# Mutating a minibinder against the autoproteolytic subunit of DNA polymerase V

A phenylalanine on one of the target's strands stands out in this site, because the starting binder reaches it from a loop and from both of its helices. The target is the autoproteolytic subunit of the error-prone translesion DNA polymerase V from Pantoea, and the binder is a 63-residue miniprotein. All structures here are computer models, and the effects on binding are predicted from them rather than measured.

Target sequence: MSASFTLQLAADEPQDLALPLFLERVPAGFPSPAQDYVESELNLHQYCVKHPAATFFLRASGNSMTSAGMRDGDLLVIDRAVTPEHGDTIVATADGEFIVRQLQLRPRLALRSLTPPHQAIYINPDELDIFGVVTHFIHSTRSK

Starting binder: GDMRVRPILPPSEENLRAMRRELEDRARLLRENGGRMSPERYRRKLQAFRAMLRLFLAMERRR

The two are predicted to dock like this:
């Protein structure tokens, strides 16, 4: 079986997501050293996104992946250029819907939920249609 | 139920163009190969195509 992920050329990076990260350690009287003490600027997009032309941001709904730490409402970072491997969290099609499951390649091909009882869908390779690999998730600690 | 996904941000123009091309390729392959597939395989591939199309349209609408 071949997983068909189309690798794309680099896409736009949103400049409005660039956030400066500062540590207030500037000694008094050193205007020039302020740049020397600034930690690198954190760009959340650059941190989470390795293939901008193949990356999507999707919101999770449901609780079938709680053993992996993912929860309802999480922001998921999906990379379509990553080749799925055993144990990866993936977005795949089942019954006409996108679902999130763990990819099991061994001992048998399956899509496994990660909430008890960790139910598996055993599938044939020609039935597997993966949208992409979940590389990161962001869980907000505040609901409002 | 299974954890599901929905879009929250539009992807880049390049990502949308790539999805459109992939959708067009999937549609073409269904037309060309549908007669050689079992009904079950055809139905599954059509369902996967429809899922990707719905996601594409939802993302395009958010632009």
């Amino acid at each position: 079986m071949s997983a068909s992920f189309t690798l794309q050329l680099a896409a736009d990076e949103p400049q409005d997501l660039a956030l400066p990260l500062f540590l207030e350690r500037v000694p008094a009287g050193f205007p020039s050293p302020a740049q020397d003490y600034v930690e690198s600027e954190l760009n959340l997009h650059q941190y989470c996104v390795k293939h901008p032309a193949a990356t999507f941001f999707l919101r999770a709904s449901g609780n079938s992946m709680t053993s992996a730490g993912m929860r309802d409402g999480d922001l998921l970072v999906i990379d379509r250029a990553v080749t799925p491997e055993h144990g990866d969290t993936i977005v795949a099609t089942a019954d006409g819907e996108f679902i999130v499951r763990q990819l099991q390649l061994r001992p048998r091909l399956a899509l496994r939920s990660l909430t008890p009882p960790h139910q598996a869908i055993y599938i044939n390779p020609d039935e597997l249609d993966i949208f992409g690999v979940v590389t990161h998730f962001i869980h907000s600690t505040r609901s409002k | 139920g299974d954890m599901r996904v929905r879009p929250i941000l539009p992807p880049s123009e390049e990502n949308l163009r790539a999805m459109r091309r992939e959708l067009e390729d999937r549609a073409r392959l269904l037309r060309e190969n549908g007669g050689r597939m079992s009904p079950e395989r055809y139905r599954r591939k059509l369902q996967a195509f429809r899922a990707m199309l719905r996601l594409f349209l939802a993302m395009e609408r958010r632009r």

That phenylalanine is target F56. The binder's N-terminal arm includes a short strand that pairs with the target backbone at R59 and S61. Helix 1 runs past target A53, F56 and R80, while helix 2 covers target F98 and F131 and extends to the acidic D126, E127 and D129. Each mutant is made from the best binder so far, called the reference, and compared with it.

## The N-terminal arm and its surroundings

D2->E/E22->K is predicted to be strongly damaging. In the reference, binder D2 rests on target I99 and forms a salt bridge with R101, while binder E22 pairs with target R80. The mutant has no reliable modelled placement, so its contacts cannot be read. A lysine facing R80 plausibly turns attraction into repulsion, but the longer acid at position 2 may also contribute.

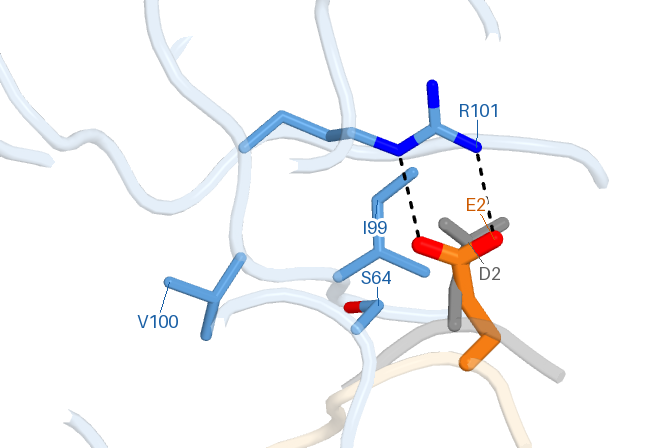
D2->E near target I99 and R101, with the old side chain in gray, the new one in orange and target residues in blue. Only one of the repeated predictions is pictured each time, with dashes for its possible hydrogen bonds; the text counts only contacts that most of the models share.

G1->S/I8->T is predicted to strengthen binding and becomes the reference. Binder position 1 only grazes target S64 with either residue. I8 lies against target R59 and L75, whereas T8 lies against L58 and R59 and adds a hydrogen bond to R59. A small hydroxyl side chain may suit this partly polar edge, although the two mutations are not tested apart. Elsewhere, binder R44 gains a salt bridge with target D126 and binder L55 reaches target L58, while binder P11 leaves F56.

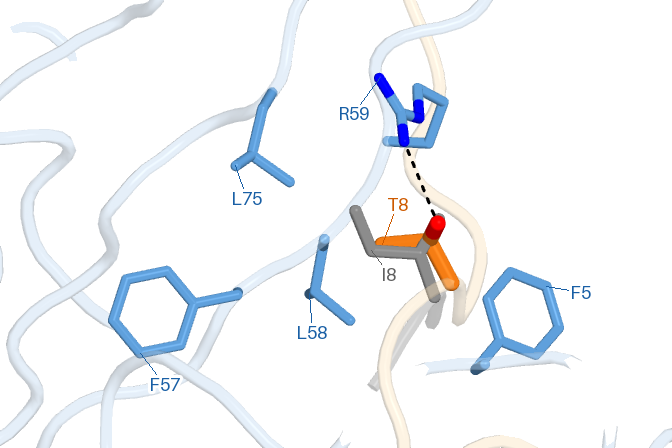
I8->T beside target L58, R59 and L75.

For M3->Q/R62->L, binding is predicted to weaken sharply. Binder M3 fills a pocket formed by target A60, G62, M65, M70, R71 and V100. Q3 stays there and adds hydrogen bonds to the target backbone at G62, S64 and M65, but loses R71. Those bonds may not repay the cost of burying an amide among largely nonpolar groups. Binder position 62 has no lasting target contact with either residue, which makes position 3 the likelier cause without proving it.

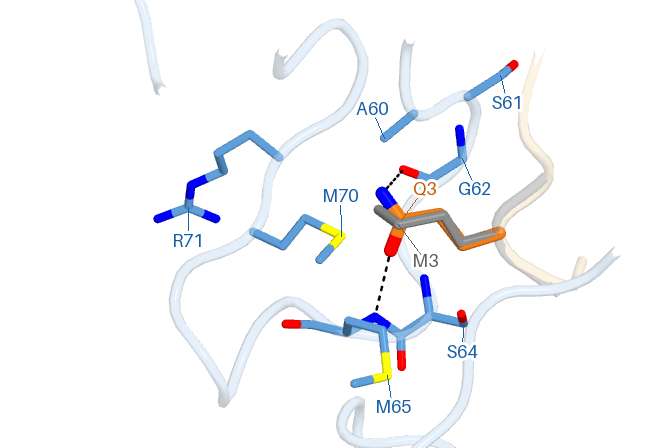
M3->Q among target A60, G62, S64, M65, M70 and R71.

## Helix 1 at target F56

M19->L is predicted to be tolerated, and the reference stays as it is. Binder M19 touches target F56 and F131, while the shorter, branched leucine keeps only F56. Reaching F131 from this position therefore appears dispensable.

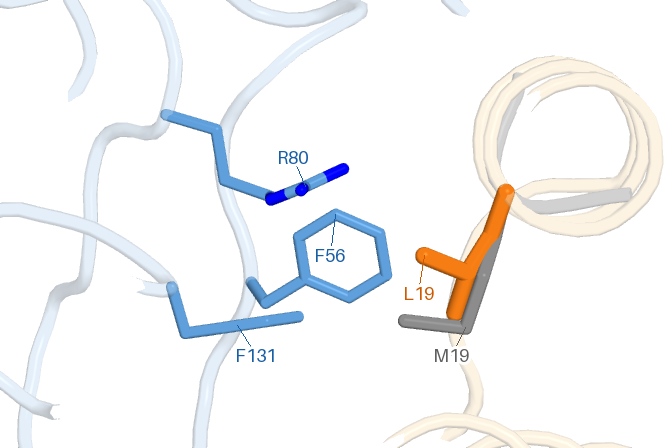
M19->L with target F56 and F131.

N15->Y is predicted to do severe damage. The amide of binder N15 hydrogen-bonds to the target backbone at P52, A53 and T55, and the residue also leans on F56. Tyrosine gives up all of this for contact with target T55 and F57. Its large ring probably cannot substitute for a compact polar group fitted to the backbone.

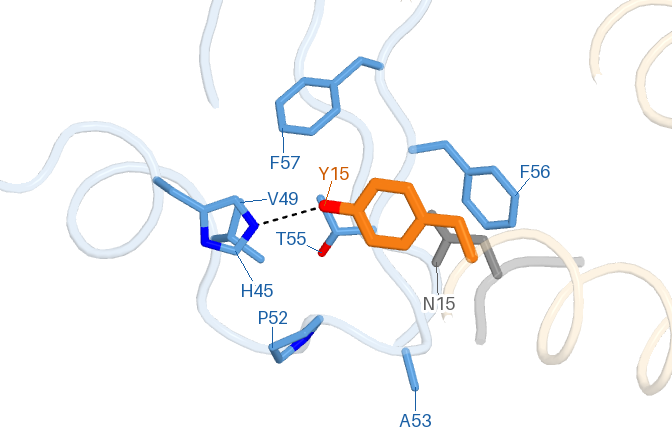
N15->Y near target P52, A53, T55, F56 and F57.

## The charged rim and the ends of the arm

R26->Y/R54->W is predicted to weaken binding. Binder R26 forms a salt bridge with target D129, despite lying near the positive R80, whereas tyrosine hardly reaches D129. Binder R54 hydrogen-bonds to the backbone of target G96, and tryptophan finds no stable contact. The binder shifts, and its R41 and R44 lose their bridges to target D126, although its K45 picks up D129. Either aromatic substitution could be responsible, since each removes a polar link.

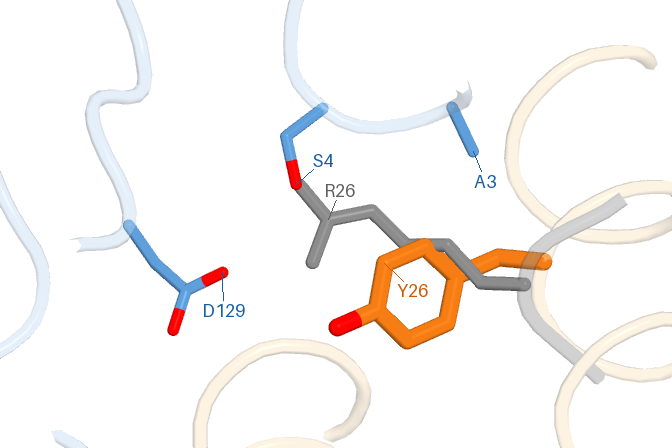
R26->Y near target D129.

A damaging effect is also predicted for M3->V/R61->M. Valine keeps the backbone hydrogen bonds from binder position 3 to target S64 and V100 and touches N63, but it no longer reaches M70 or R71. The binder again moves, and its R44 loses the bridge to target D126. Binder position 61 has no steady contact before or after, so an underfilled pocket is a reasonable explanation, though not an isolated one.

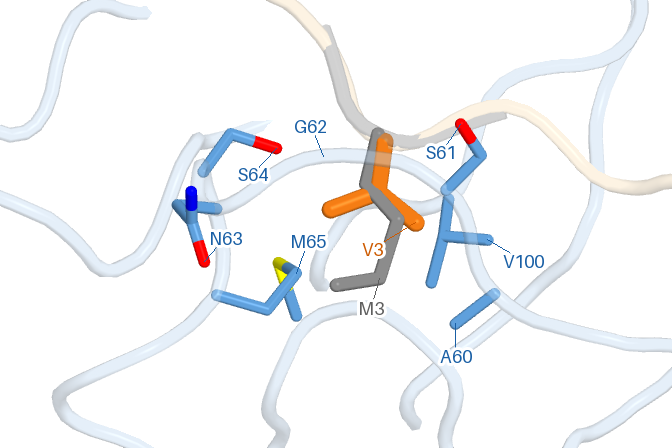
M3->V with target A60, G62, N63, M65 and V100.

E22->D is predicted to be advantageous, and this mutant becomes the reference, carrying S1 and T8 with it. Both acids form a salt bridge with target R80. The shorter aspartate may hold that bridge with less freedom or let the helices settle differently. Binder A51 gains contact with target G96 and binder M52 with F98, while binder M19 loses F131 and binder Q47 loses G96. The contacts do not single out a cause.

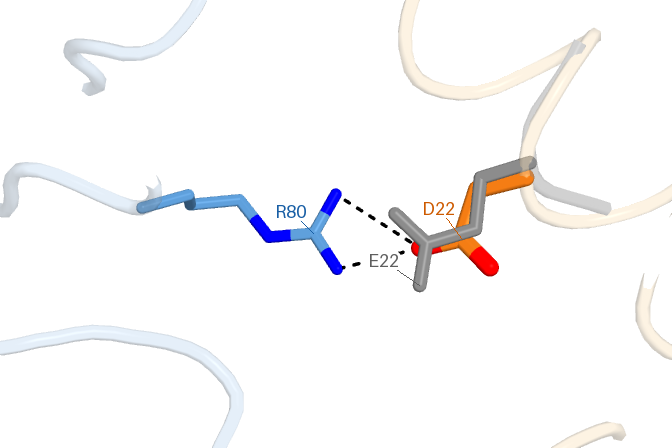
E22->D opposite target R80.

With L9->V/R17->E, binding is predicted to weaken. Binder L9 spans target F57 and L75, but valine reaches only F57. Binder position 17 makes no consistent target contact, although reversing its charge could act indirectly. Binder N15 also loses its hydrogen bond to target A53, binder M52 leaves F98, and binder E40 comes close to the like-charged target E127. Reduced hydrophobic cover at position 9 may be only part of the cost.

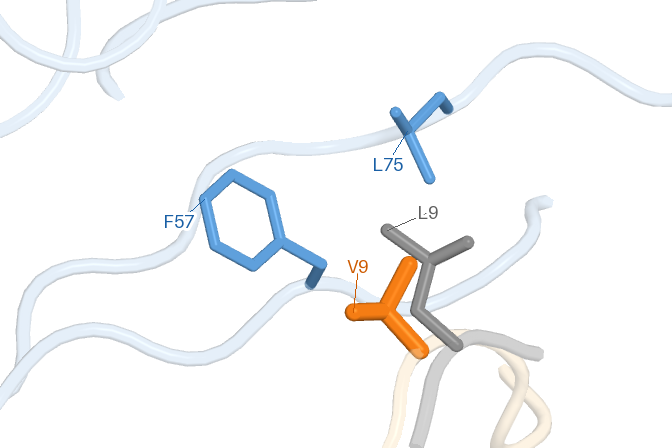
L9->V beside target F57 and L75.

R44->K is predicted to leave binding essentially unchanged and is not adopted. Binder R44 forms salt bridges with target D126 and E127, whereas lysine only lies against E127. These particular bridges seem to add little, at least while the position stays positive.

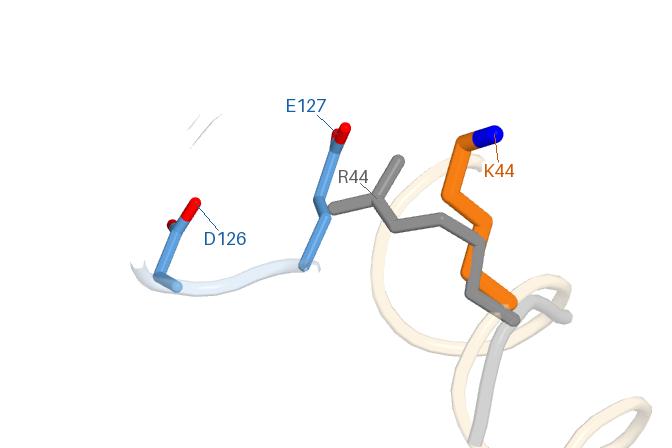
R44->K near target D126 and E127.

## Helix 1 beside target A53

E14->I is predicted to be damaging. Glutamate and isoleucine both touch target A53, so the local contacts do not explain the result. Further away, binder Q47 loses target D95 and binder M52 loses F98, while binder M19 regains F131. A β-branched hydrophobic residue may suit this early stretch of the helix less well than glutamate does.

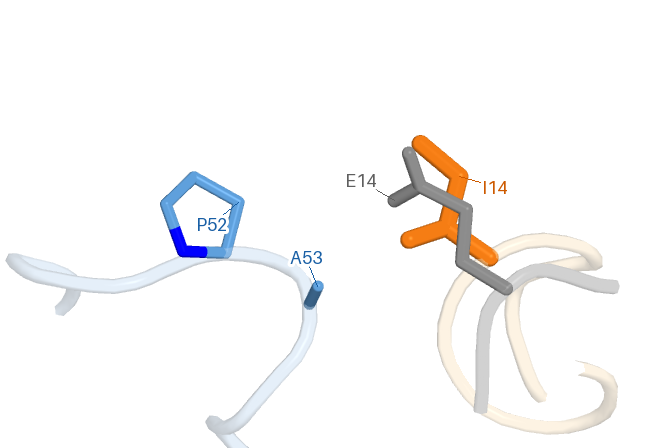
E14->I next to target P52 and A53.

Weaker binding is likewise predicted for N15->Q/M52->V. Binder Q15 keeps the contact with target F56 and the hydrogen bond to the T55 backbone, but loses the bonds to P52 and A53. Binder V52 keeps target F98 but falls short of F131, which binder M19 now touches. Either loss could matter. Taken with the tyrosine mutant, the result suggests that position 15 depends on the exact reach of asparagine.

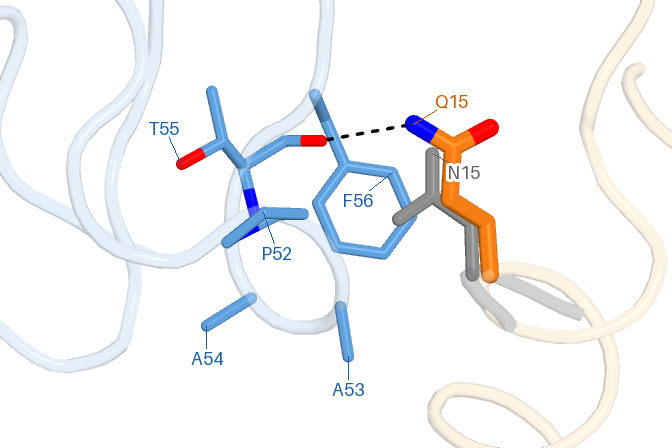
N15->Q with target P52, A53, T55 and F56.

A18->H is predicted to be neutral, so the reference keeps alanine. Binder A18 just brushes target A53, while histidine contacts A54, F56 and R80 and hydrogen-bonds to R80. There is evidently room for a larger side chain, but the added contacts bring no computed benefit, perhaps because the ring must shed water to make them.

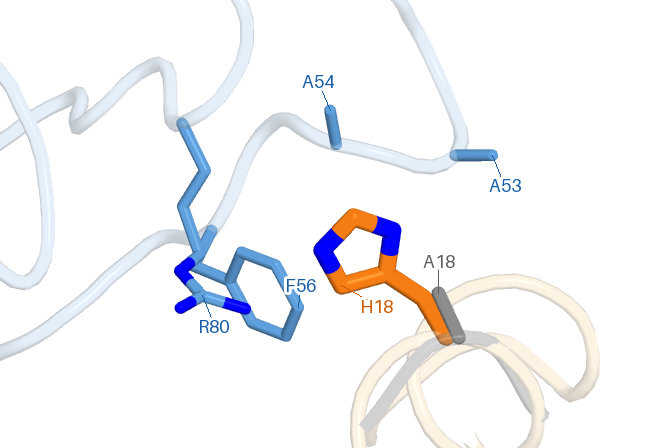
A18->H among target A53, A54, F56 and R80.

## The paired strand and the surface around target G96

R6->E is predicted to be tolerated and is not carried forward. Binder R6 lies against target R59 despite their shared positive charge. Glutamate removes that pairing of like charges and instead contacts and hydrogen-bonds to target S61. The backbone hydrogen bonding to R59 persists, which suggests that strand pairing matters more here than side-chain charge.

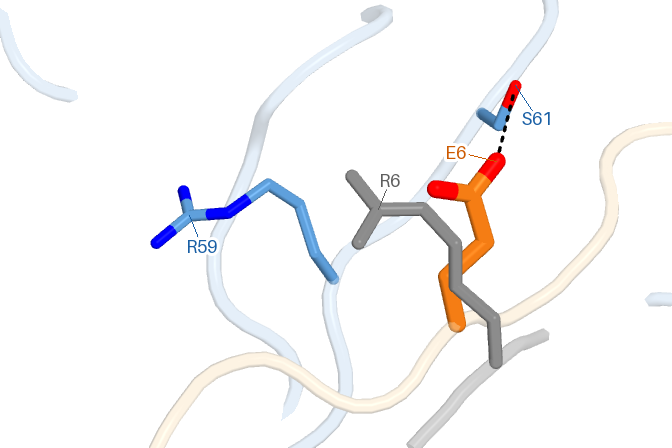
R6->E beside target R59 and S61.

S1->N/A51->Q is predicted to weaken binding greatly. Binder position 1 remains at the fringe of target S64. Binder A51 sits against target G96 and F98, and glutamine keeps these contacts while adding E97. However, binder Q47 loses target D95, binder M52 loses F98, and binder R54 loses its hydrogen bond to G96. The larger side chain probably props helix 2 away from the surface, although an effect of N1 cannot be excluded.

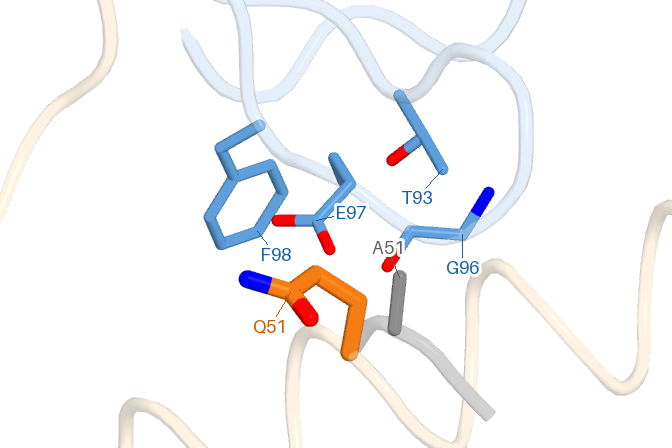
A51->Q with target G96, E97 and F98.

For Q47->E, no appreciable change in binding is predicted, and the reference is retained. Binder Q47 rests on target D95, whereas glutamate only skims D95 and G96, and binder A51 loses its contact with G96. The new negative charge may keep its distance from D95, apparently at little cost.

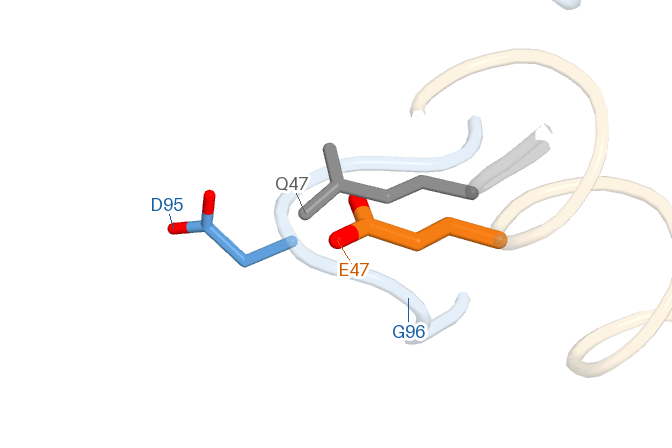
Q47->E near target D95 and G96.

## What the target wants from a binder

The best design overall carries G1->S/I8->T/E22->D. It is predicted to bind much more strongly than the starting binder, and its interface is modelled with confidence.

Final binder: SDMRVRPTLPPSEENLRAMRRDLEDRARLLRENGGRMSPERYRRKLQAFRAMLRLFLAMERRR

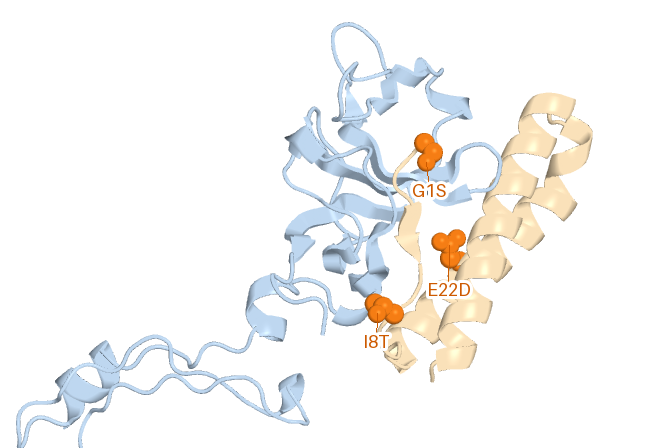
The final complex, with the target in pale blue, the binder in pale orange and the side chains that differ from the start as orange spheres.

Along the arm, the predictions favor a long nonpolar side chain, methionine, at binder position 3, in the pocket lined by target M65, M70 and V100. They favor keeping the strand paired with target R59 and S61, with threonine at position 8 beside R59 and leucine at position 9 across F57 and L75. The side-chain preferences here all come from double mutants and remain inferences.

On helix 1, the clearest predicted preferences are asparagine at position 15 for the target backbone at P52, A53 and T55, aspartate at position 22 for target R80, and glutamate over isoleucine at position 14. On helix 2, the best model places a small alanine at position 51 against target G96 and F98, with hydrophobic M52 and L55 over F98 and F131. Binder R26 and R54 provide polar links to target D129 and G96. Positions 6, 18, 19, 44 and 47 each accept the substitution tried.

The predictions argue against a bulky ring at position 15 and, less directly, against a polar or short residue at position 3, a larger one at position 51, lysine facing target R80, and aromatics in place of the arginines at positions 26 and 54. Extra contacts alone do not improve predicted binding, and side chains whose size and polarity match the local surface appear to matter more.